Student: The target is an archease-like protein from Thalassiosirophycidae: MEPSSDKQQQRQITDEATPTQTTTNATTKINKQIQQSNPGVPPQGAQFEYLNHPADIILHSWGTDLPSSLCNIALCMFGYITSLESISTNEAESNEHGSHMVAEGHDMRSLVYSFLDEWLYNFHAFDFVANAITIEEINLDKWTVVSSGKGEVMDISRHPQGMEVKAITYSGMRIDEKEGRVDIYVVVDI

The starting nanobody is: QVQLQESGGGLVQAGGSLRLSCAASGNTSFIVEVGWYRQAPGKERELVASITSGGSTNYADSVKGRFTISRDNAKNTVYLQMNSLKPEDTAVYYCAAFALEPVDPSSPDFLPKDYWGQGTQVTVSS

This is the structural model for those sequences.
């Protein structure tokens, strides 16, 4: 899984605009398990959690850097929809529905919004659930993220149904960046 | 409104222990995270430890293995157990609560709200 050809062309284009440190890609996967956590319960060792709130649910992820926390916030969202530990990797479905997800914003909050919204829209359109997310490229001068995911199309006969996620919201969105730790909080409409 | 009351500070010899308490009152249902911060004279306020409503914790490197944050939901109280105290732990310790509160009763939007206690002095003598 090496996006070197696409990344090499993108580097040539972006390097002319601004000398920006391209963040390395990050990949996070939640392995399938025979005994699995229910939807809305983080798998053991996951770097995300669900914070109960009177009106809605808060997705909270963390990581050592922004790319890793982005992987985790997407997995957090999918883990509310179904059990991530029930998801297998289907290569054909992943190639068809989980490749080359492009998100664009104009600041950090809109970038995180767009990233999650692209994955949510993809789920609404194709029922594709990722249990592994890769950040292929992130550019904080242009506010773009390119990502991909591995997983399969959700099937109610094989995957437990969690709650519906209707929309990503800006209300209450919080991104805390400090050395060695990035936390993301997103309120989703359910 | 949320009000925070710290207690448990004081003077202790190096190597000793203290337990700080942060009791929250008022409209606490929107609190998503509580943290302990400290500020020594002439220094910036820094995070010591935090705990979310989901139970995840975060610690400053300087206190890992010595301090433990915990929560008693029935009492709306967060604790900081401080063991193996050093003179460099001397500071005013502040409790902070971070909430997402409705903009108004009819709004679907939330605003971040920060609440701070008055602080409690911890002094560690050699």
């Amino acid at each position: 899984m090496e996006p070197s050809s696409d990344k090499q062309q993108q580097r040539q284009i972006t390097d002319e605009a601004t000398p920006t440190q391209t963040t390395t890609n990050a990949t996070t996967k939640i392995n399938k398990q025979i005994q699995q956590s229910n939807p809305g319960v983080p798998p053991q060792g996951a770097q995300f959690e669900y914070l109960n709130h009177p009106a809605d649910i808060i997705l909270h992820s963390w990581g050592t850097d922004l790319p890793s926390s982005l992987c985790n916030i997407a997995l957090c969202m999918f883990g509310y929809i179904t059990s991530l530990e029930s998801i297998s990797t289907n290569e054909a479905e992943s190639n068809e529905h989980g490749s080359h997800m492009v998100a664009e914003g104009h600041d950090m909050r809109s970038l995180v919004y767009s990233f999650l919204d692209e994955w949510l829209y993809n789920f609404h359109a194709f029922d594709f659930v990722a249990n592994a997310i890769t950040i292929e490229e992130i550019n904080l001068d242009k506010w773009t993220v390119v990502s991909s995911g591995k997983g399969e199309v959700m099937d109610i006969s094989r995957h437990p149904q969690g709650m519906e996620v209707k929309a990503i919201t800006y209300s209450g969105m919080r991104i805390d960046e400090k050395e060695g730790r990035v936390d993301i909080y997103v309120v989703v409409d359910i | 409104q949320v009000q925070l009351q710290e207690s448990g500070g004081g003077l202790v010899q190096a190597g000793g222990s203290l337990r700080l308490s942060c009791a929250a009152s008022g409209n606490t249902s929107f609190i998503v995270e509580v943290g302990w911060y400290r500020q020594a004279p002439g220094k910036e306020r820094e995070l010591v430890a935090s705990i979310t409503s989901g139970g995840s914790t975060n610690y400053a490197d300087s206190v890992k293995g010595r301090f433990t944050i915990s929560r008693d939901n029935a009492k709306n109280t967060v604790y900081l157990q401080m063991n193996s105290l050093k003179p460099e732990d001397t500071a005013v310790y502040y409790c902070a609560a971070f909430a997402l509160e409705p903009v108004d009763p009819s709004s679907p939007d939330f605003l971040p709200k920060d609440y701070w206690g008055q602080g409690t002095q911890v002094t560690v003598s050699s």

Tutor: All structures and outcomes here are predictions, with no experiment behind them.

Student: Numbering each chain sequentially, what does Gly54Ser + Ser56Trp + Phe110Pro do? In the binder's CDR2, Gly54 grazes target Glu49, Tyr50 and Leu51, while Ser56 hydrogen-bonds to Glu49 and touches Trp62. Phe110, in CDR3, rests on target His53, Ala55 and Val187.

Tutor: It brings a large predicted loss, with no reliable pose. Removing a hydrogen-bonding hydroxyl and an aromatic ring together may cost too much.

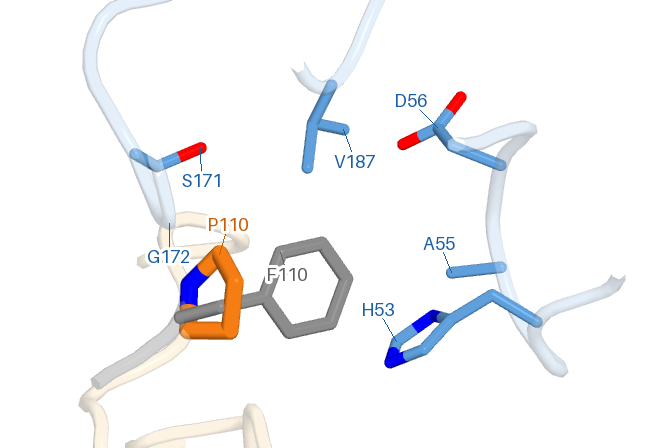
Phe110Pro is laid onto the earlier pose near target His53, Ala55 and Val187, with the old side chain gray, the new orange and target residues blue. These views use one predicted model apiece and draw its polar contacts as dashes; the discussion ignores those that don't recur across predictions.

Student: What about Ser56Asn + Pro108Ile + Asp109Asn? Ser56 has its Glu49 bond, and the two CDR3 residues only brush target Ser171.

Tutor: That is a predicted loss. Ile108's backbone and Asn109 both hydrogen-bond to Ser171, but Asn56 merely packs against Glu49 and Trp62. The lost bond to the carboxylate may matter more than the new ones.

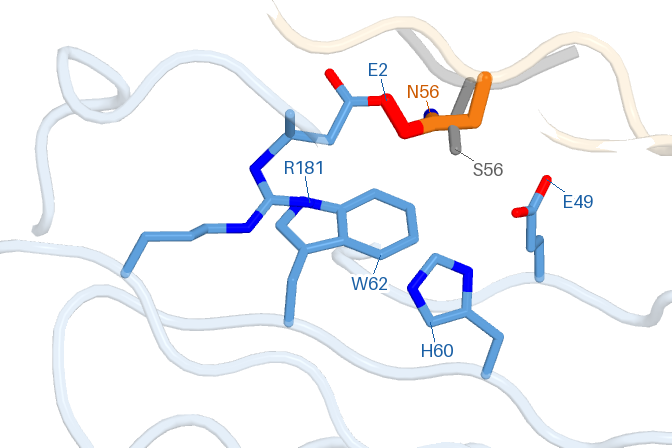
Ser56Asn is shown with target Glu49, His60 and Trp62.

Student: And Thr52Val + Ser53Asp + Phe98Tyr? Thr52 hydrogen-bonds to target Glu49, Ser53 skims Leu51 and Asn52, and Phe98 skims Arg174.

Tutor: The predicted loss is large, and the placement uncertain. Valine keeps threonine's shape without its hydroxyl, while aspartate brings negative charge near Glu49. Either could hurt.

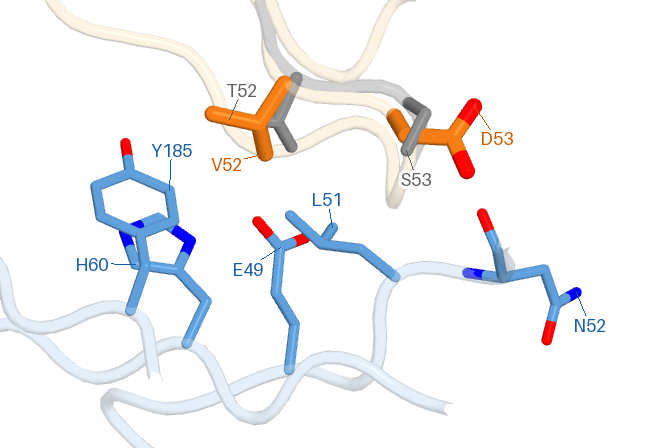
Thr52Val and Ser53Asp are overlaid on the earlier pose beside target Glu49, Leu51 and Asn52.

Student: Consider Ser29Asn + Glu33Thr + Leu100Phe. In CDR1, Ser29 grazes target Pro54, and Glu33 has a salt bridge to Arg174 and a hydrogen bond to Tyr185. Leu100 packs on Ile58 and Gly172, its backbone bonded to His53.

Tutor: A predicted loss results. Asn29 stays marginal, Thr33 retains only the Tyr185 bond, and binder Asp114 takes over Arg174. Phe100 adds packing on Tyr185, so the contacts offer no clear explanation.

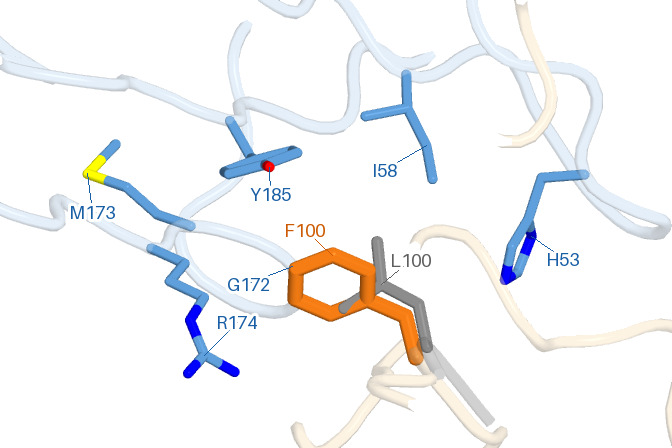
Leu100Phe is shown near target His53, Ile58 and Tyr185, with the old binder laid onto the new pose.

Student: How does Ser29Phe + Gly54Thr + Phe98Leu + Pro108Asp fare? All four old residues touch the target only lightly, at Pro54, Glu49 through Leu51, Arg174 and Ser171 respectively.

Tutor: It gives a predicted gain and becomes the working design. Phe29 packs on Pro54, Leu98 on Tyr185, and Asp108 stays peripheral. Thr54 offers a hydroxyl to Glu49 and packs on Leu51, plausibly suiting that mixed surface, though no swap is isolated. Binder Pro112 also meets Gly172, and Asp114 replaces Glu33 as Arg174's partner.

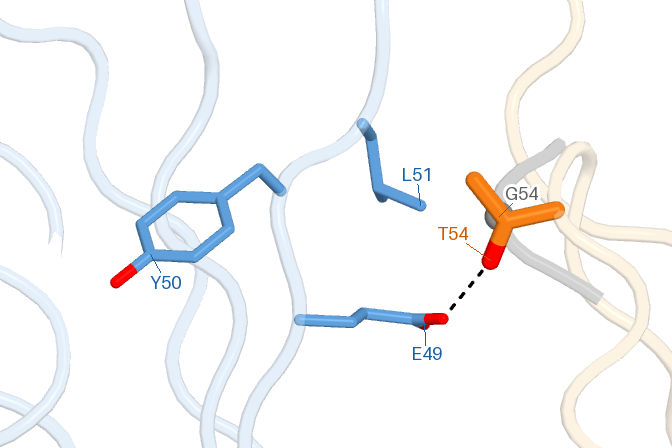
Gly54Thr is shown beside target Glu49, Tyr50 and Leu51.

Student: From there, what of Phe29Tyr + Thr52Gln + Leu100Ser + Phe110Gln? Phe29 lies on target Pro54, Thr52 bonds to Glu49, and Leu100 covers Ile58 and Gly172. Phe110 packs on His53 and Ala55, with backbone bonds to Ser171 and Gly172.

Tutor: No convincing pose emerges, a large predicted loss. Two hydrophobic contacts turn polar, which probably weakens the packing, and glutamine may be too long to replace Thr52.

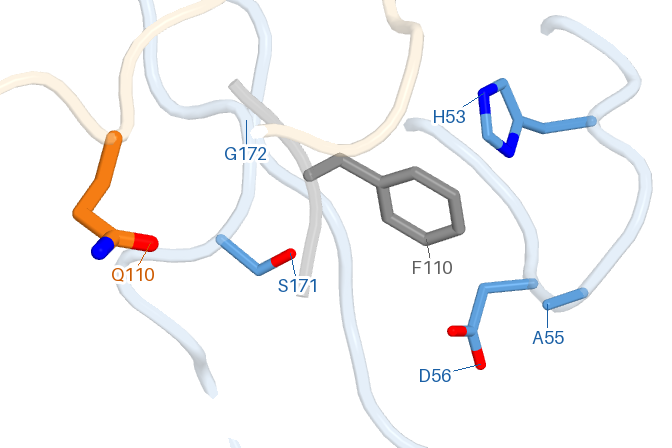
Phe110Gln is superimposed on the earlier pose near target His53, Ala55 and Ser171.

Student: And Phe30Ala + Asp108Gly + Asp109Arg + Phe110Ser? Phe30 packs on target Pro54, both aspartates brush Ser171, and Phe110 still lies against His53 and Ala55.

Tutor: This is a large predicted loss, without a dependable pose. Serine cannot cover the surface Phe110 does, and glycine may loosen the loop, but the causes cannot be separated.

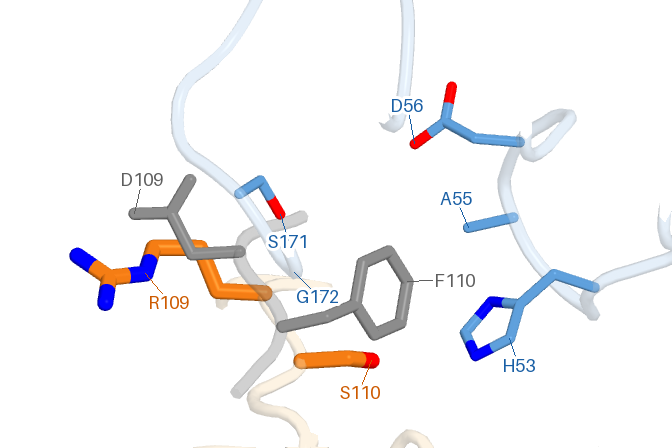
Phe110Ser and Asp109Arg are laid onto the earlier pose near target His53, Asp56 and Ser171.

Student: What happens with Phe30Leu + Leu98Phe + Leu111Glu? Phe30 sits on target Pro54, Leu98 on Tyr185, and Leu111 has no lasting contact.

Tutor: A predicted gain makes this the working design. Phe98 reaches both Arg174 and Tyr185, and binder Val32 joins it on Tyr185. Leu30 only grazes Pro54, so a ring seems dispensable there. Glu111 has no steady partner and may simply suit solvent better than leucine.

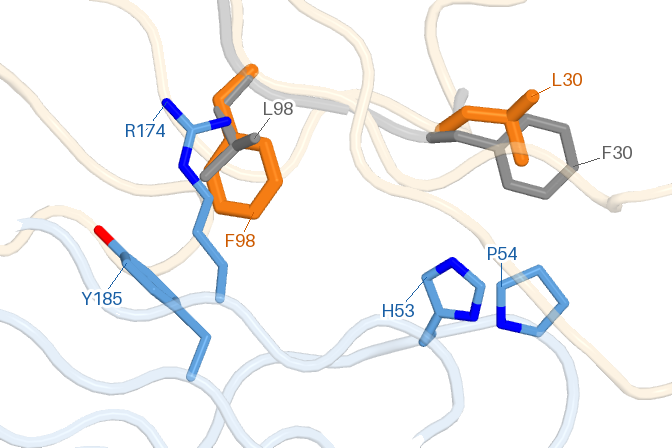
Leu98Phe and Phe30Leu are shown with target Pro54, Arg174 and Tyr185.

Student: How about Leu30Tyr + Phe98Gly + Leu100Arg + Phe110Tyr? Leu30 skims target Pro54, Phe98 packs on Arg174 and Tyr185, Leu100 on His53, Ile58 and Gly172, and Phe110 on His53.

Tutor: The binder has no trustworthy placement, and the predicted loss is large. Glycine removes the packing at 98, while arginine puts a charge against hydrophobic Ile58 and near Arg174. Both look costly.

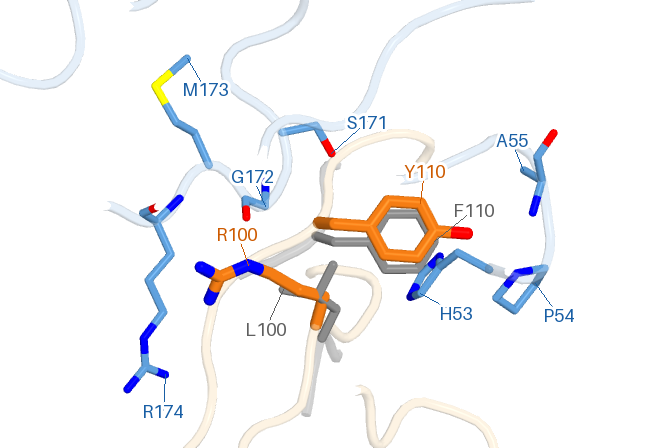
Leu100Arg and Phe110Tyr are overlaid on the earlier pose near target His53, Gly172 and Arg174.

Student: What about Ser56Gln + Asp109Ser + Phe110Pro? Ser56 bonds to target Glu49, Asp109 grazes Ser171, and Phe110 combines His53 packing with backbone bonds to Ser171 and Gly172.

Tutor: It comes out as a predicted loss. Pro110 keeps the backbone bonds but trades His53 for Val187. Ser109 stays marginal, and binder Glu111 meets Ser171. Gln56, like asparagine earlier, packs on Glu49 and Trp62 without bonding, suggesting that serine's short reach fits better.

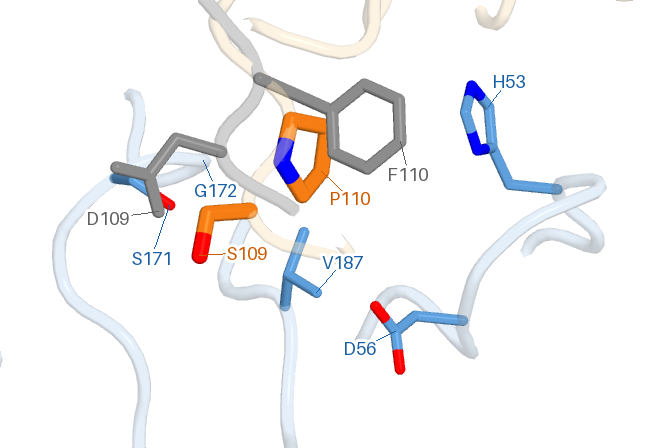
Phe110Pro and Asp109Ser are shown near target His53, Ser171 and Val187.

Student: And Thr54Ser + Leu100Phe + Asp114Pro? Thr54 bonds to target Glu49 and touches Leu51. Leu100 has its packing and His53 backbone bond, and Asp114 pairs with Arg174.

Tutor: Here the predicted loss is large. Ser54 bonds to Tyr50's backbone instead, Phe100 reaches Val187 but drops the His53 bond, and Pro114 loses contact. Binder Glu33 reclaims Arg174, yet Val32 leaves Tyr185, Phe98 leaves Arg174, and Asn58 loses a bond to Arg181. Losing Thr54's contacts or constraining CDR3 with proline could underlie this.

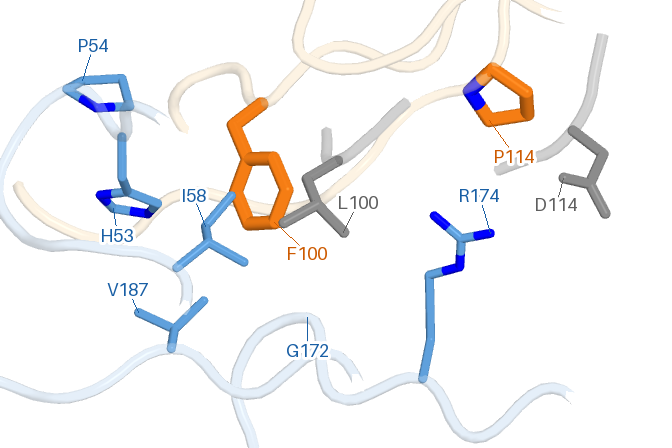
Leu100Phe and Asp114Pro are shown with target Ile58, Arg174 and Val187.

Student: What does Ser53Asn + Leu100Asp + Pro112Asn do? Ser53 brushes target Leu51, Leu100 covers His53, Ile58 and Gly172, and Pro112 rests on Gly172 and Arg174.

Tutor: It yields a large predicted loss and no credible pose. Burying aspartate against Ile58 would be expensive, and replacing proline may relax a useful loop shape.

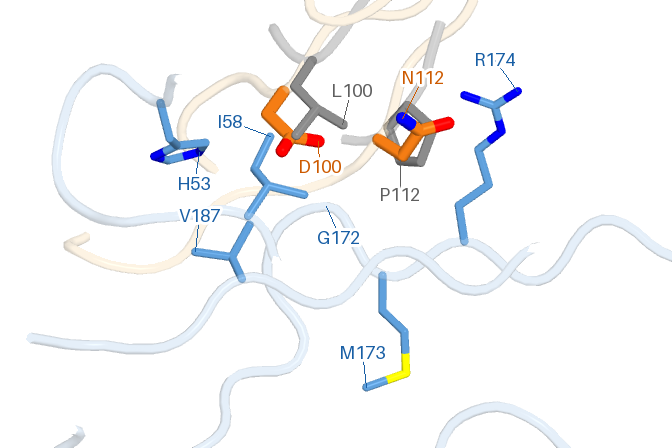
Leu100Asp and Pro112Asn are shown near target Ile58, Gly172 and Arg174.

Student: And Ser53Gly + Thr54Tyr + Phe98Ser + Asp108Ser? Ser53 and Asp108 graze target Leu51 and Ser171 respectively. Thr54 engages Glu49 and Leu51, and Phe98 engages Arg174 and Tyr185.

Tutor: The pose is unresolved, with a large predicted loss. Tyrosine probably cannot mimic threonine's compact fit, and serine at 98 offers Tyr185 little packing.

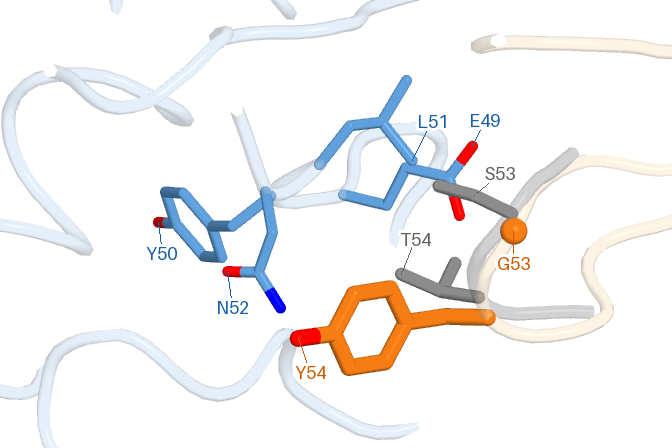
Thr54Tyr and Ser53Gly are laid onto the earlier pose beside target Glu49, Tyr50 and Leu51.

Student: How does Leu30Ser + Phe98Leu + Leu100Phe do? Leu30 hardly reaches target Pro54, Phe98 lies on Arg174 and Tyr185, and Leu100 packs on Ile58 and Gly172 while bonding to His53.

Tutor: We get a predicted gain and a new working design. Phe100 gives up His53 but spans Ile58, Gly172, Tyr185 and Val187. Leu98 keeps Tyr185, Ser30 loses contact, and binder Val32 moves from Tyr185 to Leu51. Phe100 appeared in two losing variants, both with Phe98, so perhaps the ring benefits from a smaller neighbor. Those variants carried other swaps too.

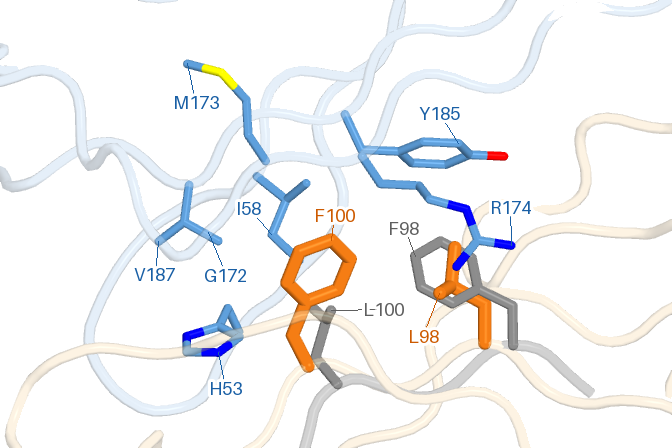
Leu100Phe and Phe98Leu are shown with target Ile58, Tyr185 and Val187.

Student: What of Thr52Ile + Leu98Tyr + Glu111Asp? Thr52 bonds to target Glu49, Leu98 packs on Tyr185, and Glu111 skims Ser171 and Gly172.

Tutor: That gives a large predicted loss, with no settled pose. Isoleucine cannot hydrogen-bond to Glu49 through its side chain. However, both variants with Tyr98 also replace Thr52, so their effects remain entangled.

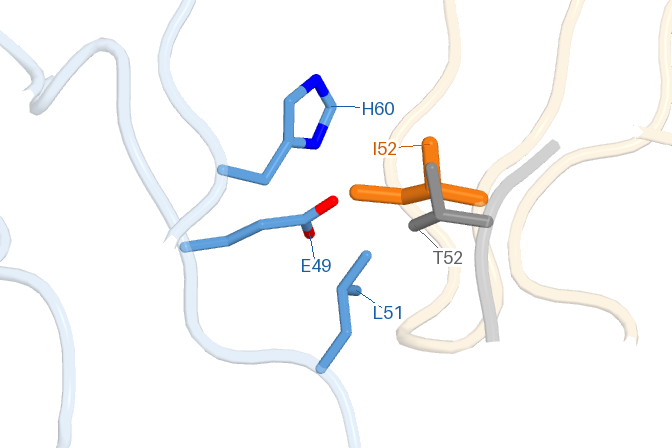
Thr52Ile is shown near target Glu49, Leu51 and His60.

Student: And Thr54Tyr + Asp109Asn + Pro112Tyr? Thr54 holds target Glu49 and Leu51, Asp109 brushes Ser171, and Pro112 packs on Met173 and Arg174.

Tutor: The predicted loss is large, and the binder shifts. Tyr54 packs on Pro42 and Glu49 without the hydrogen bond, Asn109 loses contact, and Tyr112 bonds to Gly172's backbone. Binder Phe110 reaches Pro54, but Leu98 and Phe100 leave Tyr185, and Asp114's salt bridge breaks. The bulky rings probably displace the binder.

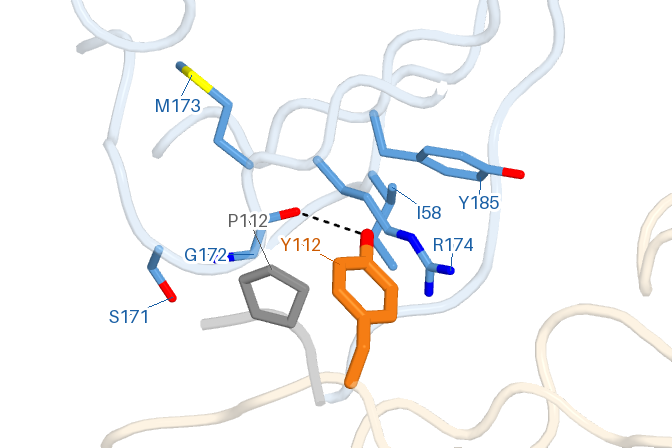
Pro112Tyr is shown with target Gly172, Met173 and Arg174.

Student: Which design is best overall?

Tutor: The working design from Leu30Ser + Phe98Leu + Leu100Phe, a large predicted gain over the start with a confidently modelled interface. Altogether it carries Ser29Phe + Phe30Ser + Gly54Thr + Phe98Leu + Leu100Phe + Pro108Asp + Leu111Glu.

Its sequence is: QVQLQESGGGLVQAGGSLRLSCAASGNTFSIVEVGWYRQAPGKERELVASITSTGSTNYADSVKGRFTISRDNAKNTVYLQMNSLKPEDTAVYYCAALAFEPVDPSSDDFEPKDYWGQGTQVTVSS

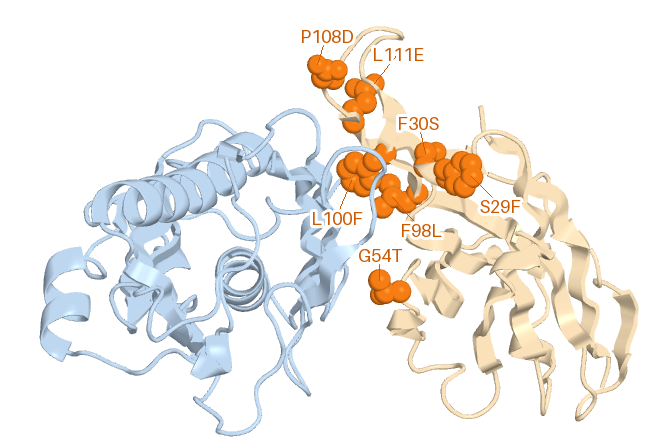
The final complex shows the target in pale blue, the binder in pale orange and the changed side chains as orange spheres.

Student: So what does this target want from a binder?

Tutor: The predictions favor short hydroxyl side chains around target Glu49, supplied by binder Thr52, Thr54 and Ser56, with Thr54 and Val32 packing on Leu51. They favor hydrophobic cover for target Ile58, Tyr185 and Val187, here from Leu98 and Phe100, with Glu33 hydrogen-bonding to Tyr185. Binder Phe110 lays its ring on His53 and Ala55 while its backbone bonds to Ser171 and Gly172. Target Arg174 takes packing from Pro112 and an acidic partner in Asp114.

Binder positions 30, 108 and 111 appear more tolerant. The predictions argue against bulky or nonpolar replacements for the hydroxyls around Glu49, tiny residues at 98, polar or charged ones at 100, and replacing Phe110 or Pro112. Since every variant combines swaps, these preferences are inferences from recurring patterns.